# An antibody Fv against a Methylococcaceae regulator

## The starting interface

The starting design is an antibody Fv that sits across helices and loops of a putative transcriptional regulator with C-terminal CBS domains, from Methylococcaceae. Every structure and effect described here is a prediction, and none rests on a binding measurement.

Target sequence, possibly a single domain: MRIGDILKNKRLSLGLTQQELENRSGVTQSMISKLEQGQAENISIDALRRLARALSCLTVDLLPEKDKIKK

Starting design: VH: QVQLVQSGAEVKKPGASVKVSCKAFGYNFTRYHIHWVRQAPGQGLEWVGWIFPYNGTTRYAQKFQGRVTMTRDTSISTAYMELSRLRSDDTAVYYCARGLRVFHSTLASWGQGTMVTVSS VL: DIQMTQSPSSVSASVGDRVTIACQASQYIDNRLNWYQQRPGKAPQLLIYAASSLQSGVPSRFSGSGSGTDFTLTINSLQPEDFATYYCQQSGRAPLTFGGGTKLEIK

A model of the two together, with the target as the first chain:
């Protein structure tokens, strides 16, 4: 699962729009949209941390990892 | 200031349902998650779930799946928690609480609590 | 689910004492730890969020520390109004979970 897929799943599970996630994280809606569509290839560590806080998850929970949650 | 005002105490029999209300004042109701937390007499705090009033999205603790329904009416800035098929161990004070904006699961503002007593 | 273990379950202390309360998470939660105070018959009140950030209006004698799995609430120079029950709560992963509470009683 790519970071954009993980990000979208976490956002939707909280009922948040991309705009509301921007409001909470300070990461622009444009960047969030690009990440979710797989069109952005770089994200700063600070932006990733801000997204994790706004999503009530740990930064590591946004990272792609085959065995992270379950098999 | 932020204030959450809950409905009054309820006494119910086993098998019944209860619906507790939580009216919000002093902030934009649709922008913050509302959590429900309960506390049995002499016991600790137990998270029941949350609702996001913007679109009504909910998350429930697994223990309450199938018995709890959280709703809201944005026109009167009010959240609701309904618990069905009540049993005696559902006797508790039920709190609503609002998250912070960024830290939506940090419960900064709490209602006064609603005692629900379930007895035969 | 992340289990939160508080210790001690109760503590007896005098006005002016320094008290520490420990909270341990069963999994890494970074700094996603909140502390609440609950006075008898009242709703809980937020004291500390993000492990060490003091909520507005909370006296500076309260402090929080820790990261990862081990966290501490410290109350310096206890006042009469501090005799209450204290709860930790993790917000790092759903579902939210609370510690079992620490009842602080007057000696």
């Amino acid at each position: 699962m790519r970071i954009g897929d993980i990000l979208k799943n976490k956002r939707l599970s909280l009922g948040l729009t991309q705009q509301e996630l921007e409001n909470r994280s300070g990461v622009t809606q444009s960047m969030i949209s690009k990440l979710e569509q797989g069109q952005a290839e770089n994200i700063s560590i600070d932006a990733l941390r801000r997204l994790a806080r706004a999503l009530s998850c740990l930064t590591v929970d946004l990272l792609p990892e085959k065995d992270k949650i379950k098999k | 200031q932020v204030q959450l005002v809950q409905s009054g105490a309820e006494v119910k029999k086993p098998g019944a349902s209860v619906k507790v209300s939580c009216k919000a004042f002093g902030y934009n109701f649709t922008r913050y998650h509302i959590h429900w937390v309960r506390q049995a007499p002499g016991q600790g705090l137990e998270w029941v779930g949350w609702i996001f009033p913007y679109n009504g999205t909910t998350r429930y603790a697994q223990k309450f799946q199938g018995r709890v329904t959280m709703t809201r009416d944005t026109s009167i800035s009010t959240a609701y928690m309904e618990l069905s098929r009540l049993r005696s161990d559902d006797t508790a004070v039920y709190y609503c609480a609002r998250g912070l904006r960024v830290f939506h699961s940090t419960l900064a503002s709490w209602g006064q609590g609603t005692m629900v007593t379930v007895s035969s | 689910d992340i289990q939160m273990t508080q210790s001690p379950s109760s503590v007896s202390a005098s006005v002016g004492d320094r008290v520490t309360i420990a909270c341990q998470a069963s999994q890494y939660i970074d700094n996603r730890l909140n502390w609440y105070q609950q006075r008898p018959g009242k709703a809980p009140q937020l004291l500390i969020y993000a492990a060490s950030s003091l909520q507005s209006g909370v006296p500076s004698r309260f402090s929080g520390s820790g990261s990862g799995t081990d966290f501490t609430l410290t109350i310096n120079s206890l006042q009469p109004e501090d005799f209450a029950t204290y709860y930790c709560q993790q917000s790092g992963r759903a579902p939210l979970t609370f510690g079992g509470g620490t009842k602080l009683e007057i000696k």

Numbering is sequential along each chain. Binder residues carry VH or VL, and all others belong to the target.

VH H33, VH W50, VH F52, VH N55 and VH T57 gather around target L14 to L16, while VH R31 and VH V102 meet the helix bearing E20 and R24. VH F103, VH H104, VL R32 and VL R93 cover the stretch from R53 to D61. Each round edits the current lead, initially this design.

## Around target E20, R24 and R53

Q: In round 1, what do VH R31S and VL R32S do? VH R31 forms a salt bridge with E20 and a backbone hydrogen bond to R24. VL R32 lies against R53 and hydrogen-bonds to the C57 backbone.

A: They bring a predicted loss. No reliable pose emerges, but serine is probably too short to replace one or both arginines here.

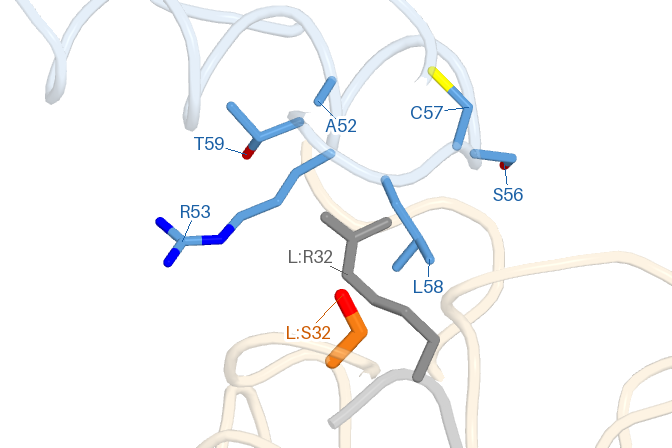
VL R32S near target R53 and C57, with the old side chain gray, the new one orange and target residues blue. These views use one predicted model apiece and draw its polar contacts as dashes; the text goes by what most predictions agree on, which may be fewer bonds.

Q: Round 2 pairs VH T57S with VH S105N, where the threonine rests on G15 and the serine grazes S56. What follows?

A: The pair is expected to reduce affinity. Its placement is uncertain, and either the missing methyl group or the bulkier asparagine could be responsible.

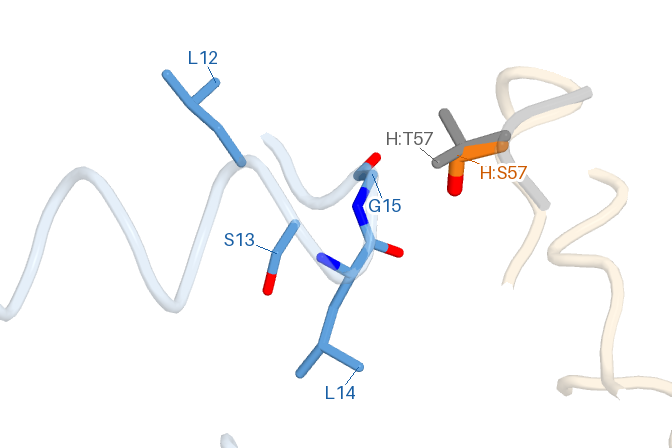
VH T57S beside target L14 and G15.

Q: VH V102 sits against R24. How does VH V102T fare in round 3?

A: It gives a large predicted gain and becomes the current lead. Threonine only brushes R24, R53 and A54, so contacts do not explain the gain. A small polar side chain may suit these charged surroundings better than valine.

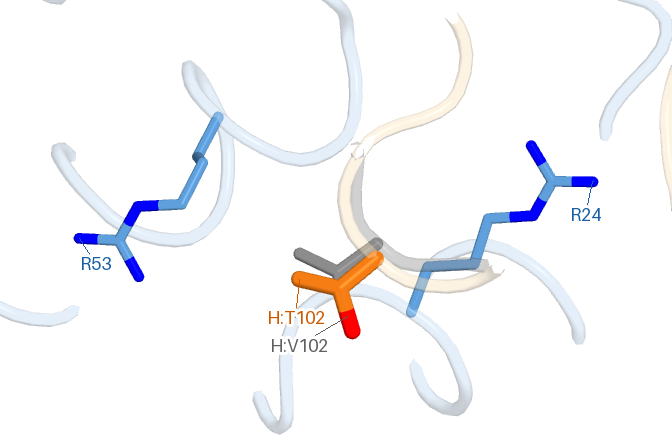
VH V102T with target R24 and R53.

Q: Round 4 combines VH R31S and VH R101Y. The first arginine bonds with E20 and R24, and the second skims N23 and R24. What happens?

A: A large loss is predicted, with no dependable pose. Removing positive charge near E20 may be costly, though neither edit is isolated.

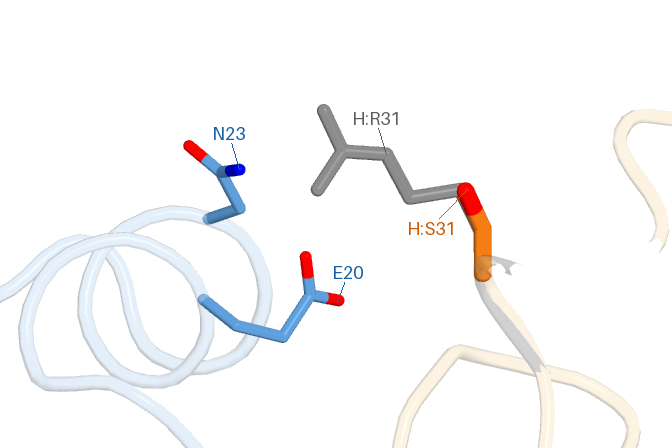
VH R31S near target E20 and N23.

Q: VH F103 leans on R53, and VL D30 lightly touches L58. What comes of VH F103D with VL D30N in round 5?

A: Together they are expected to reduce affinity sharply. The new contacts are unresolved, and this round alone cannot assign the blame.

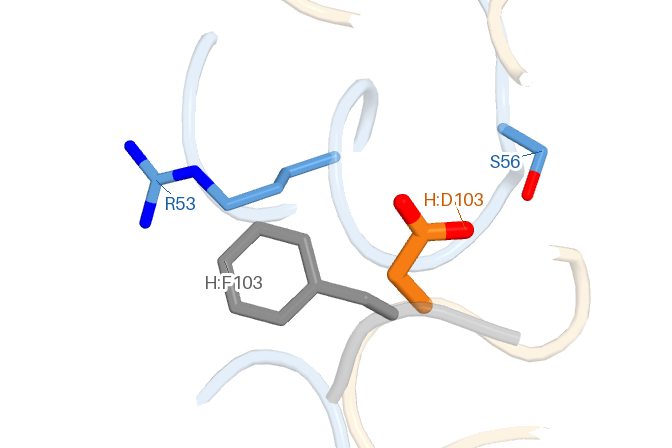
VH F103D beside target R53 and S56.

Q: Round 6 tries VH R31H and VL R32Y. VH R31 engages E20 and R24, while VL R32 bonds to the C57 backbone. How do the rings compare?

A: The result is a large predicted loss, without a trustworthy pose. One or both rings may lack the reach or charge that arginine supplies.

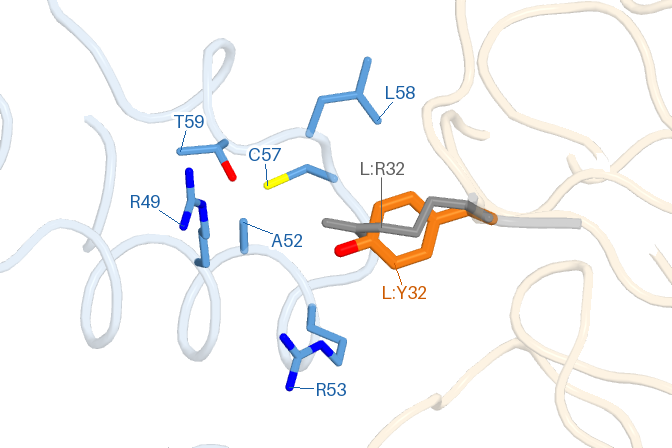
VL R32Y near target R53, C57 and L58.

Q: In round 7, VH R101E reverses a charge in glancing contact with N23 and R24. What is the effect?

A: It is expected to reduce affinity greatly. The pose is unsettled, but repulsion from nearby E20 is a plausible cause.

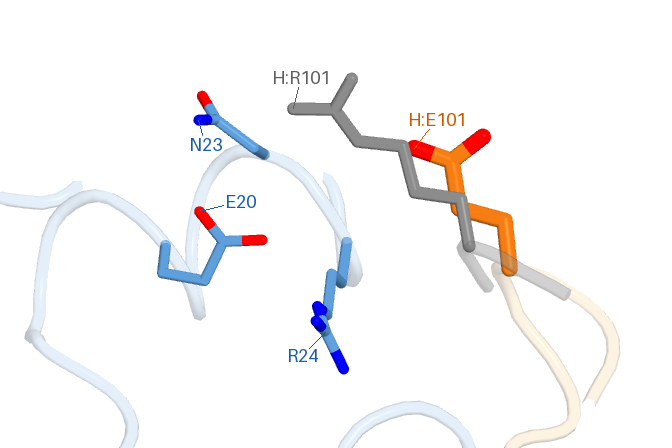
VH R101E with target E20, N23 and R24.

## CDR-H3 and the neighboring VL loops

Q: Round 8 joins VH F103D to VH S105G. The phenylalanine rests on R53, and the serine just reaches S56. What results?

A: A large predicted gain makes this the current lead, with VH V102T retained. Aspartate still lies against R53, glycine grazes S56, and VL R32 adds a hydrogen bond to the R53 backbone. Negative charge may suit R53, and glycine may let the loop settle, but the credit belongs to the pair.

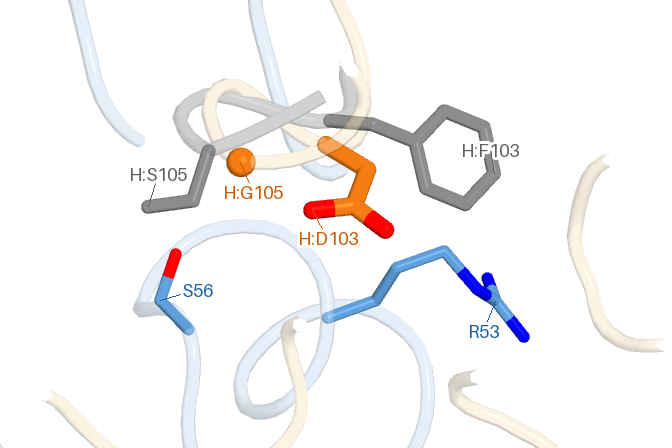
VH F103D and VH S105G beside target R53 and S56.

Q: VH R101 now hydrogen-bonds to the N23 backbone. What does VH R101Q do in round 9?

A: It produces a predicted loss. Glutamine keeps that bond, which suggests that arginine's positive charge also contributes.

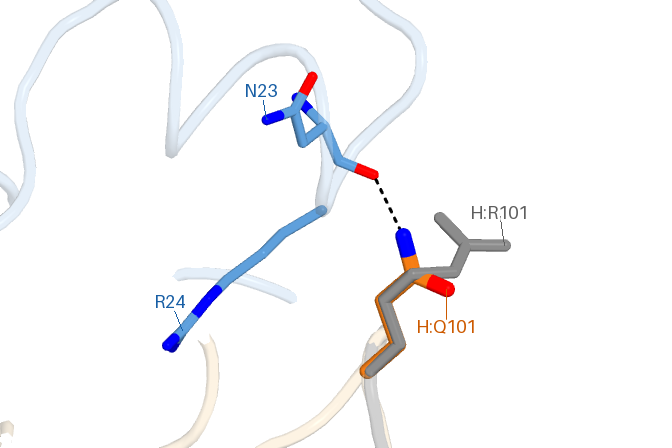
VH R101Q near target N23 and R24.

Q: Round 10 brings VL R32S and VL S91N. The arginine lies along R53 and bonds to the R53 and C57 backbones, while VL S91 brushes S56. How does the pair fare?

A: Predicted affinity is about unchanged, and the current lead stays. VL S32 only skims R53 and L58, but new hydrogen bonds link VL N91 to S56, VL N31 to R53 and VH R59 to the S13 backbone. These, with a salt bridge from VH D103 to R53, may offset the missing arginine.

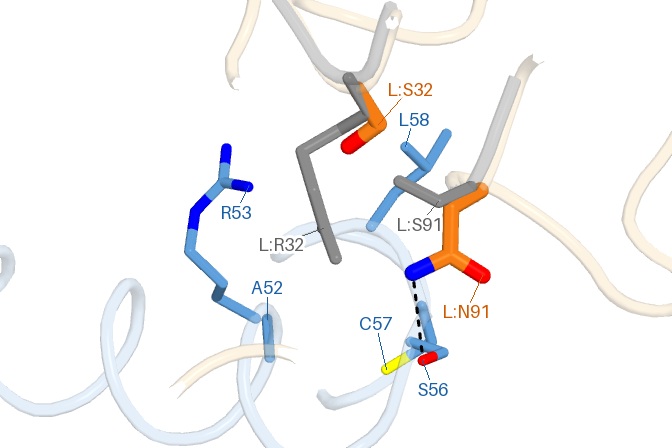
VL R32S and VL S91N with target R53, S56 and C57.

Q: VH D103 lies against R53. What follows VH D103G in round 11?

A: The predicted loss is large, and no convincing pose remains. Glycine offers R53 no side chain and may make the loop too flexible.

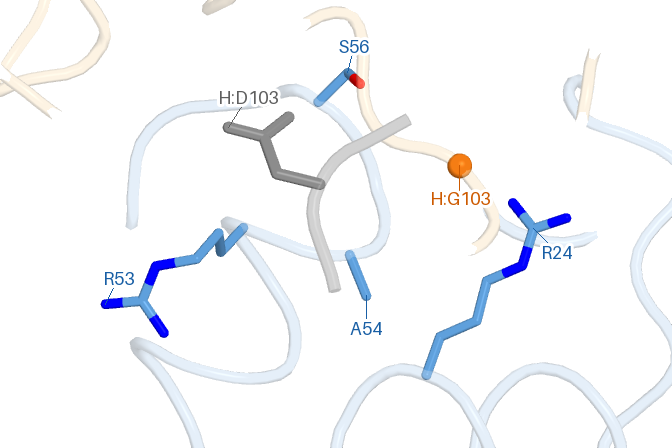
VH D103G near target R53 and A54.

Q: Round 12 tests VL D30N alone, at a residue in faint contact with L58. What happens?

A: It is expected to reduce affinity strongly. The pose is uncertain, and so light a contact does not explain the result, although longer-range charge effects might. This edit could account for the loss in round 5.

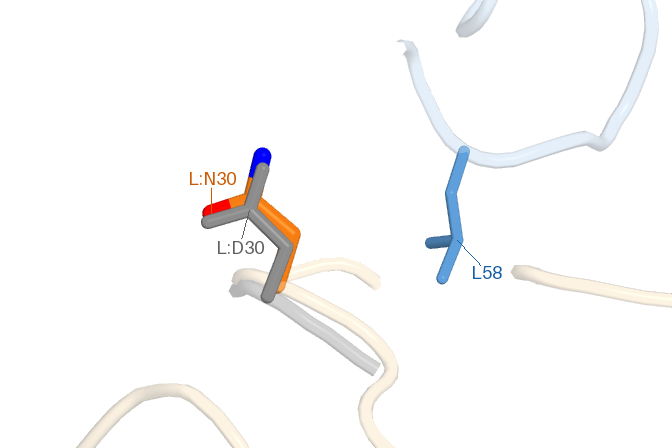
VL D30N beside target L58.

## From target L14 across to L58

Q: VH H33 rests on L14 and hydrogen-bonds to its backbone and to R24. How does VH H33A fare in round 13?

A: A large predicted loss follows. Alanine makes no lasting contact, VH W50 shifts from L14 to S56, and VH F52 and VH N55 let go of G15. VH F52 now meets L14 and VH R101 meets R24, apparently without compensating. The histidine probably holds this patch in register.

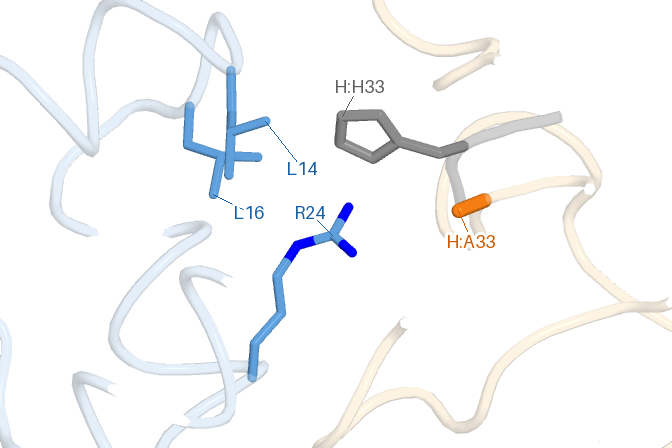
VH H33A with target L14, L16 and R24.

Q: Round 14 combines VH F52Q and VL R93L. The phenylalanine covers G15 and L16, while the arginine lies on L58 and forms a salt bridge with D61. What is the outcome?

A: These edits are expected to reduce affinity substantially. With no reliable pose, the cause could be lost aromatic packing, the lost salt bridge or both.

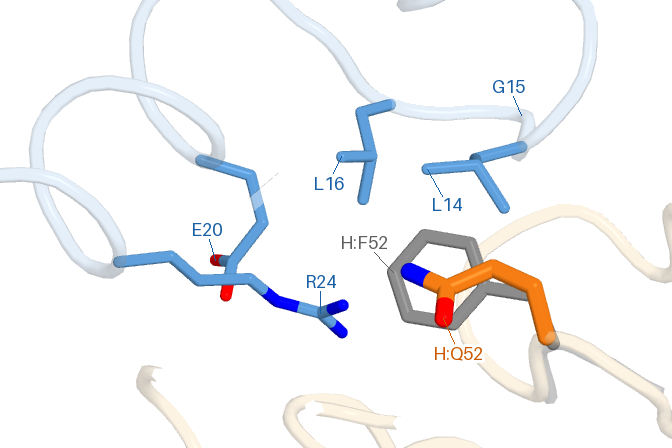
VH F52Q near target G15 and L16.

Q: VH R101 bonds to the N23 backbone, and VH T102 brushes R24, R53 and A54. What do VH R101E and VH T102Q do in round 15?

A: They incur a large predicted loss. Glutamate rests on R24, glutamine keeps the light contacts, and VH H104 settles against S56, but VH R31 loses its salt bridge to E20. Round 7 suggests that the charge reversal could suffice.

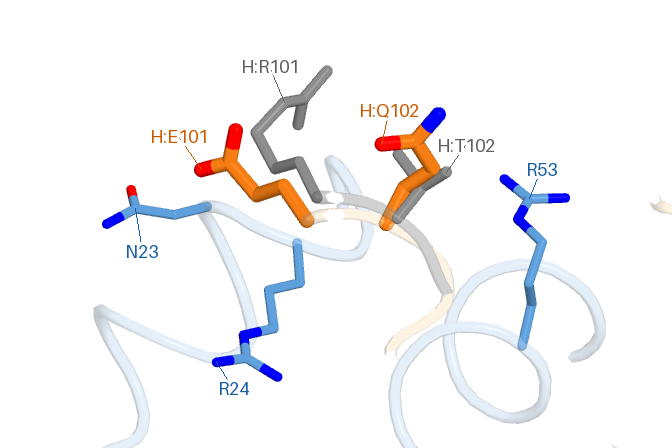
VH R101E and VH T102Q with target N23, R24 and R53.

Q: VL G92 shares a backbone-to-backbone hydrogen bond with L58. What comes of VL G92A in round 16?

A: The prediction is essentially level, so the edit is not kept. The bond moves to C57, and alanine meets L58 as VL R93 leaves it, seemingly an even trade.

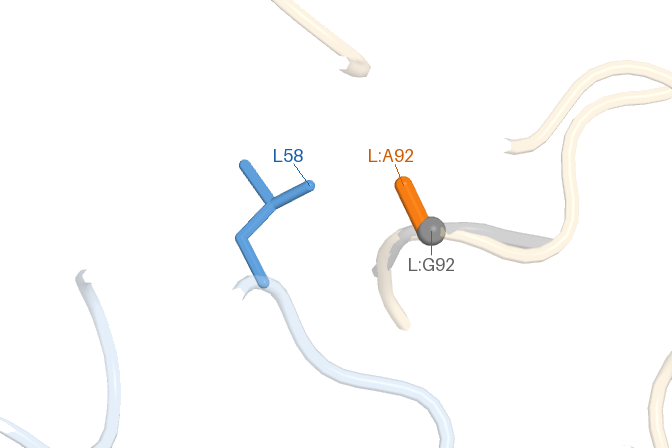
VL G92A beside target L58.

Q: Round 17 pairs VH R31H with VH H104P. The arginine engages E20 and R24, while VH H104 lies on L14 and hydrogen-bonds to S56. What results?

A: A large loss is predicted. VH H31 retains only the backbone bond to R24, and proline rests on A54. VH R101 trades N23 for a salt bridge with E20, while VH W50 meets S56 and VH T57 meets L14. Either edit could drive this rearrangement.

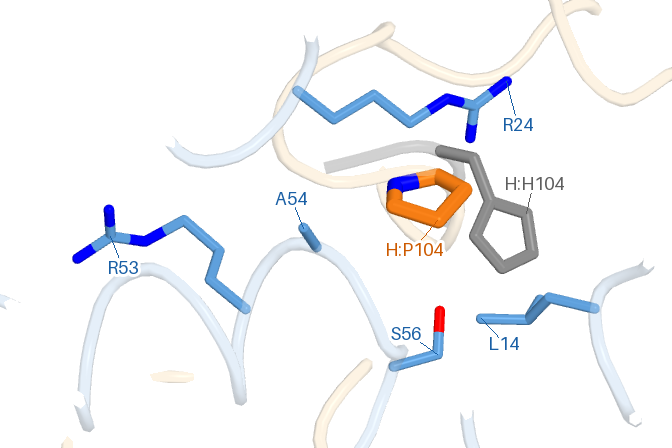
VH H104P near target L14, A54 and S56.

Q: VL R32 lies along R53 and bonds to the R53 and C57 backbones. What does VL R32K do in round 18?

A: It is expected to reduce affinity greatly. Lysine finds no stable contact, and the Fv adopts a different pose. Positive charge alone seems unable to replace arginine's hydrogen bonding.

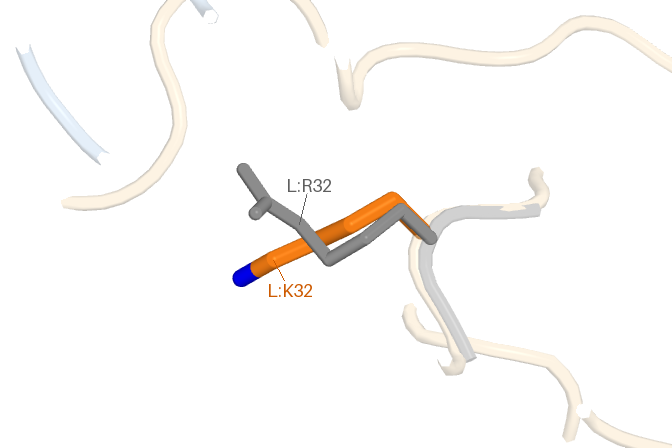
A close-up of VL R32K.

## The whole interface

The best design comes from round 8. It carries VH V102T, VH F103D and VH S105G, for a large predicted gain over the start, and its interface is modelled with confidence.

Final design: VH: QVQLVQSGAEVKKPGASVKVSCKAFGYNFTRYHIHWVRQAPGQGLEWVGWIFPYNGTTRYAQKFQGRVTMTRDTSISTAYMELSRLRSDDTAVYYCARGLRTDHGTLASWGQGTMVTVSS VL: DIQMTQSPSSVSASVGDRVTIACQASQYIDNRLNWYQQRPGKAPQLLIYAASSLQSGVPSRFSGSGSGTDFTLTINSLQPEDFATYYCQQSGRAPLTFGGGTKLEIK

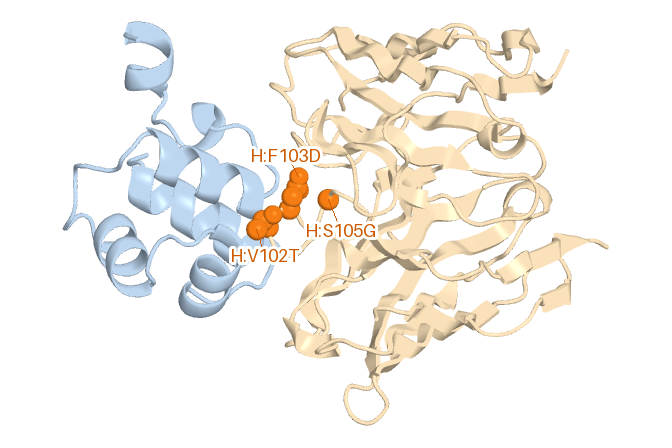
The final complex, with the target pale blue, the binder pale orange and side chains that differ from the start as orange spheres.

In CDR-H3, the predictions favor a positive arginine at VH 101 near N23, a small polar threonine at VH 102, and aspartate at VH 103 against R53 together with glycine at VH 105. They also favor the hydrogen-bonding ring of VH H33 at L14 and R24, and the acidic VL D30. Arginine suits VL 32 beside the R53 and C57 backbones, although serine does about as well when accompanied by VL S91N.

Paired edits give less direct support for keeping VH R31 and VL R93 opposite E20 and D61, aromatic VH F52 over G15 and L16, and VH H104 at S56. The predictions argue against removing or reversing the charge at VH 101, stripping the side chain from VH 33 or VH 103, and assuming that similar residues are interchangeable, as with VL D30N and VL R32K.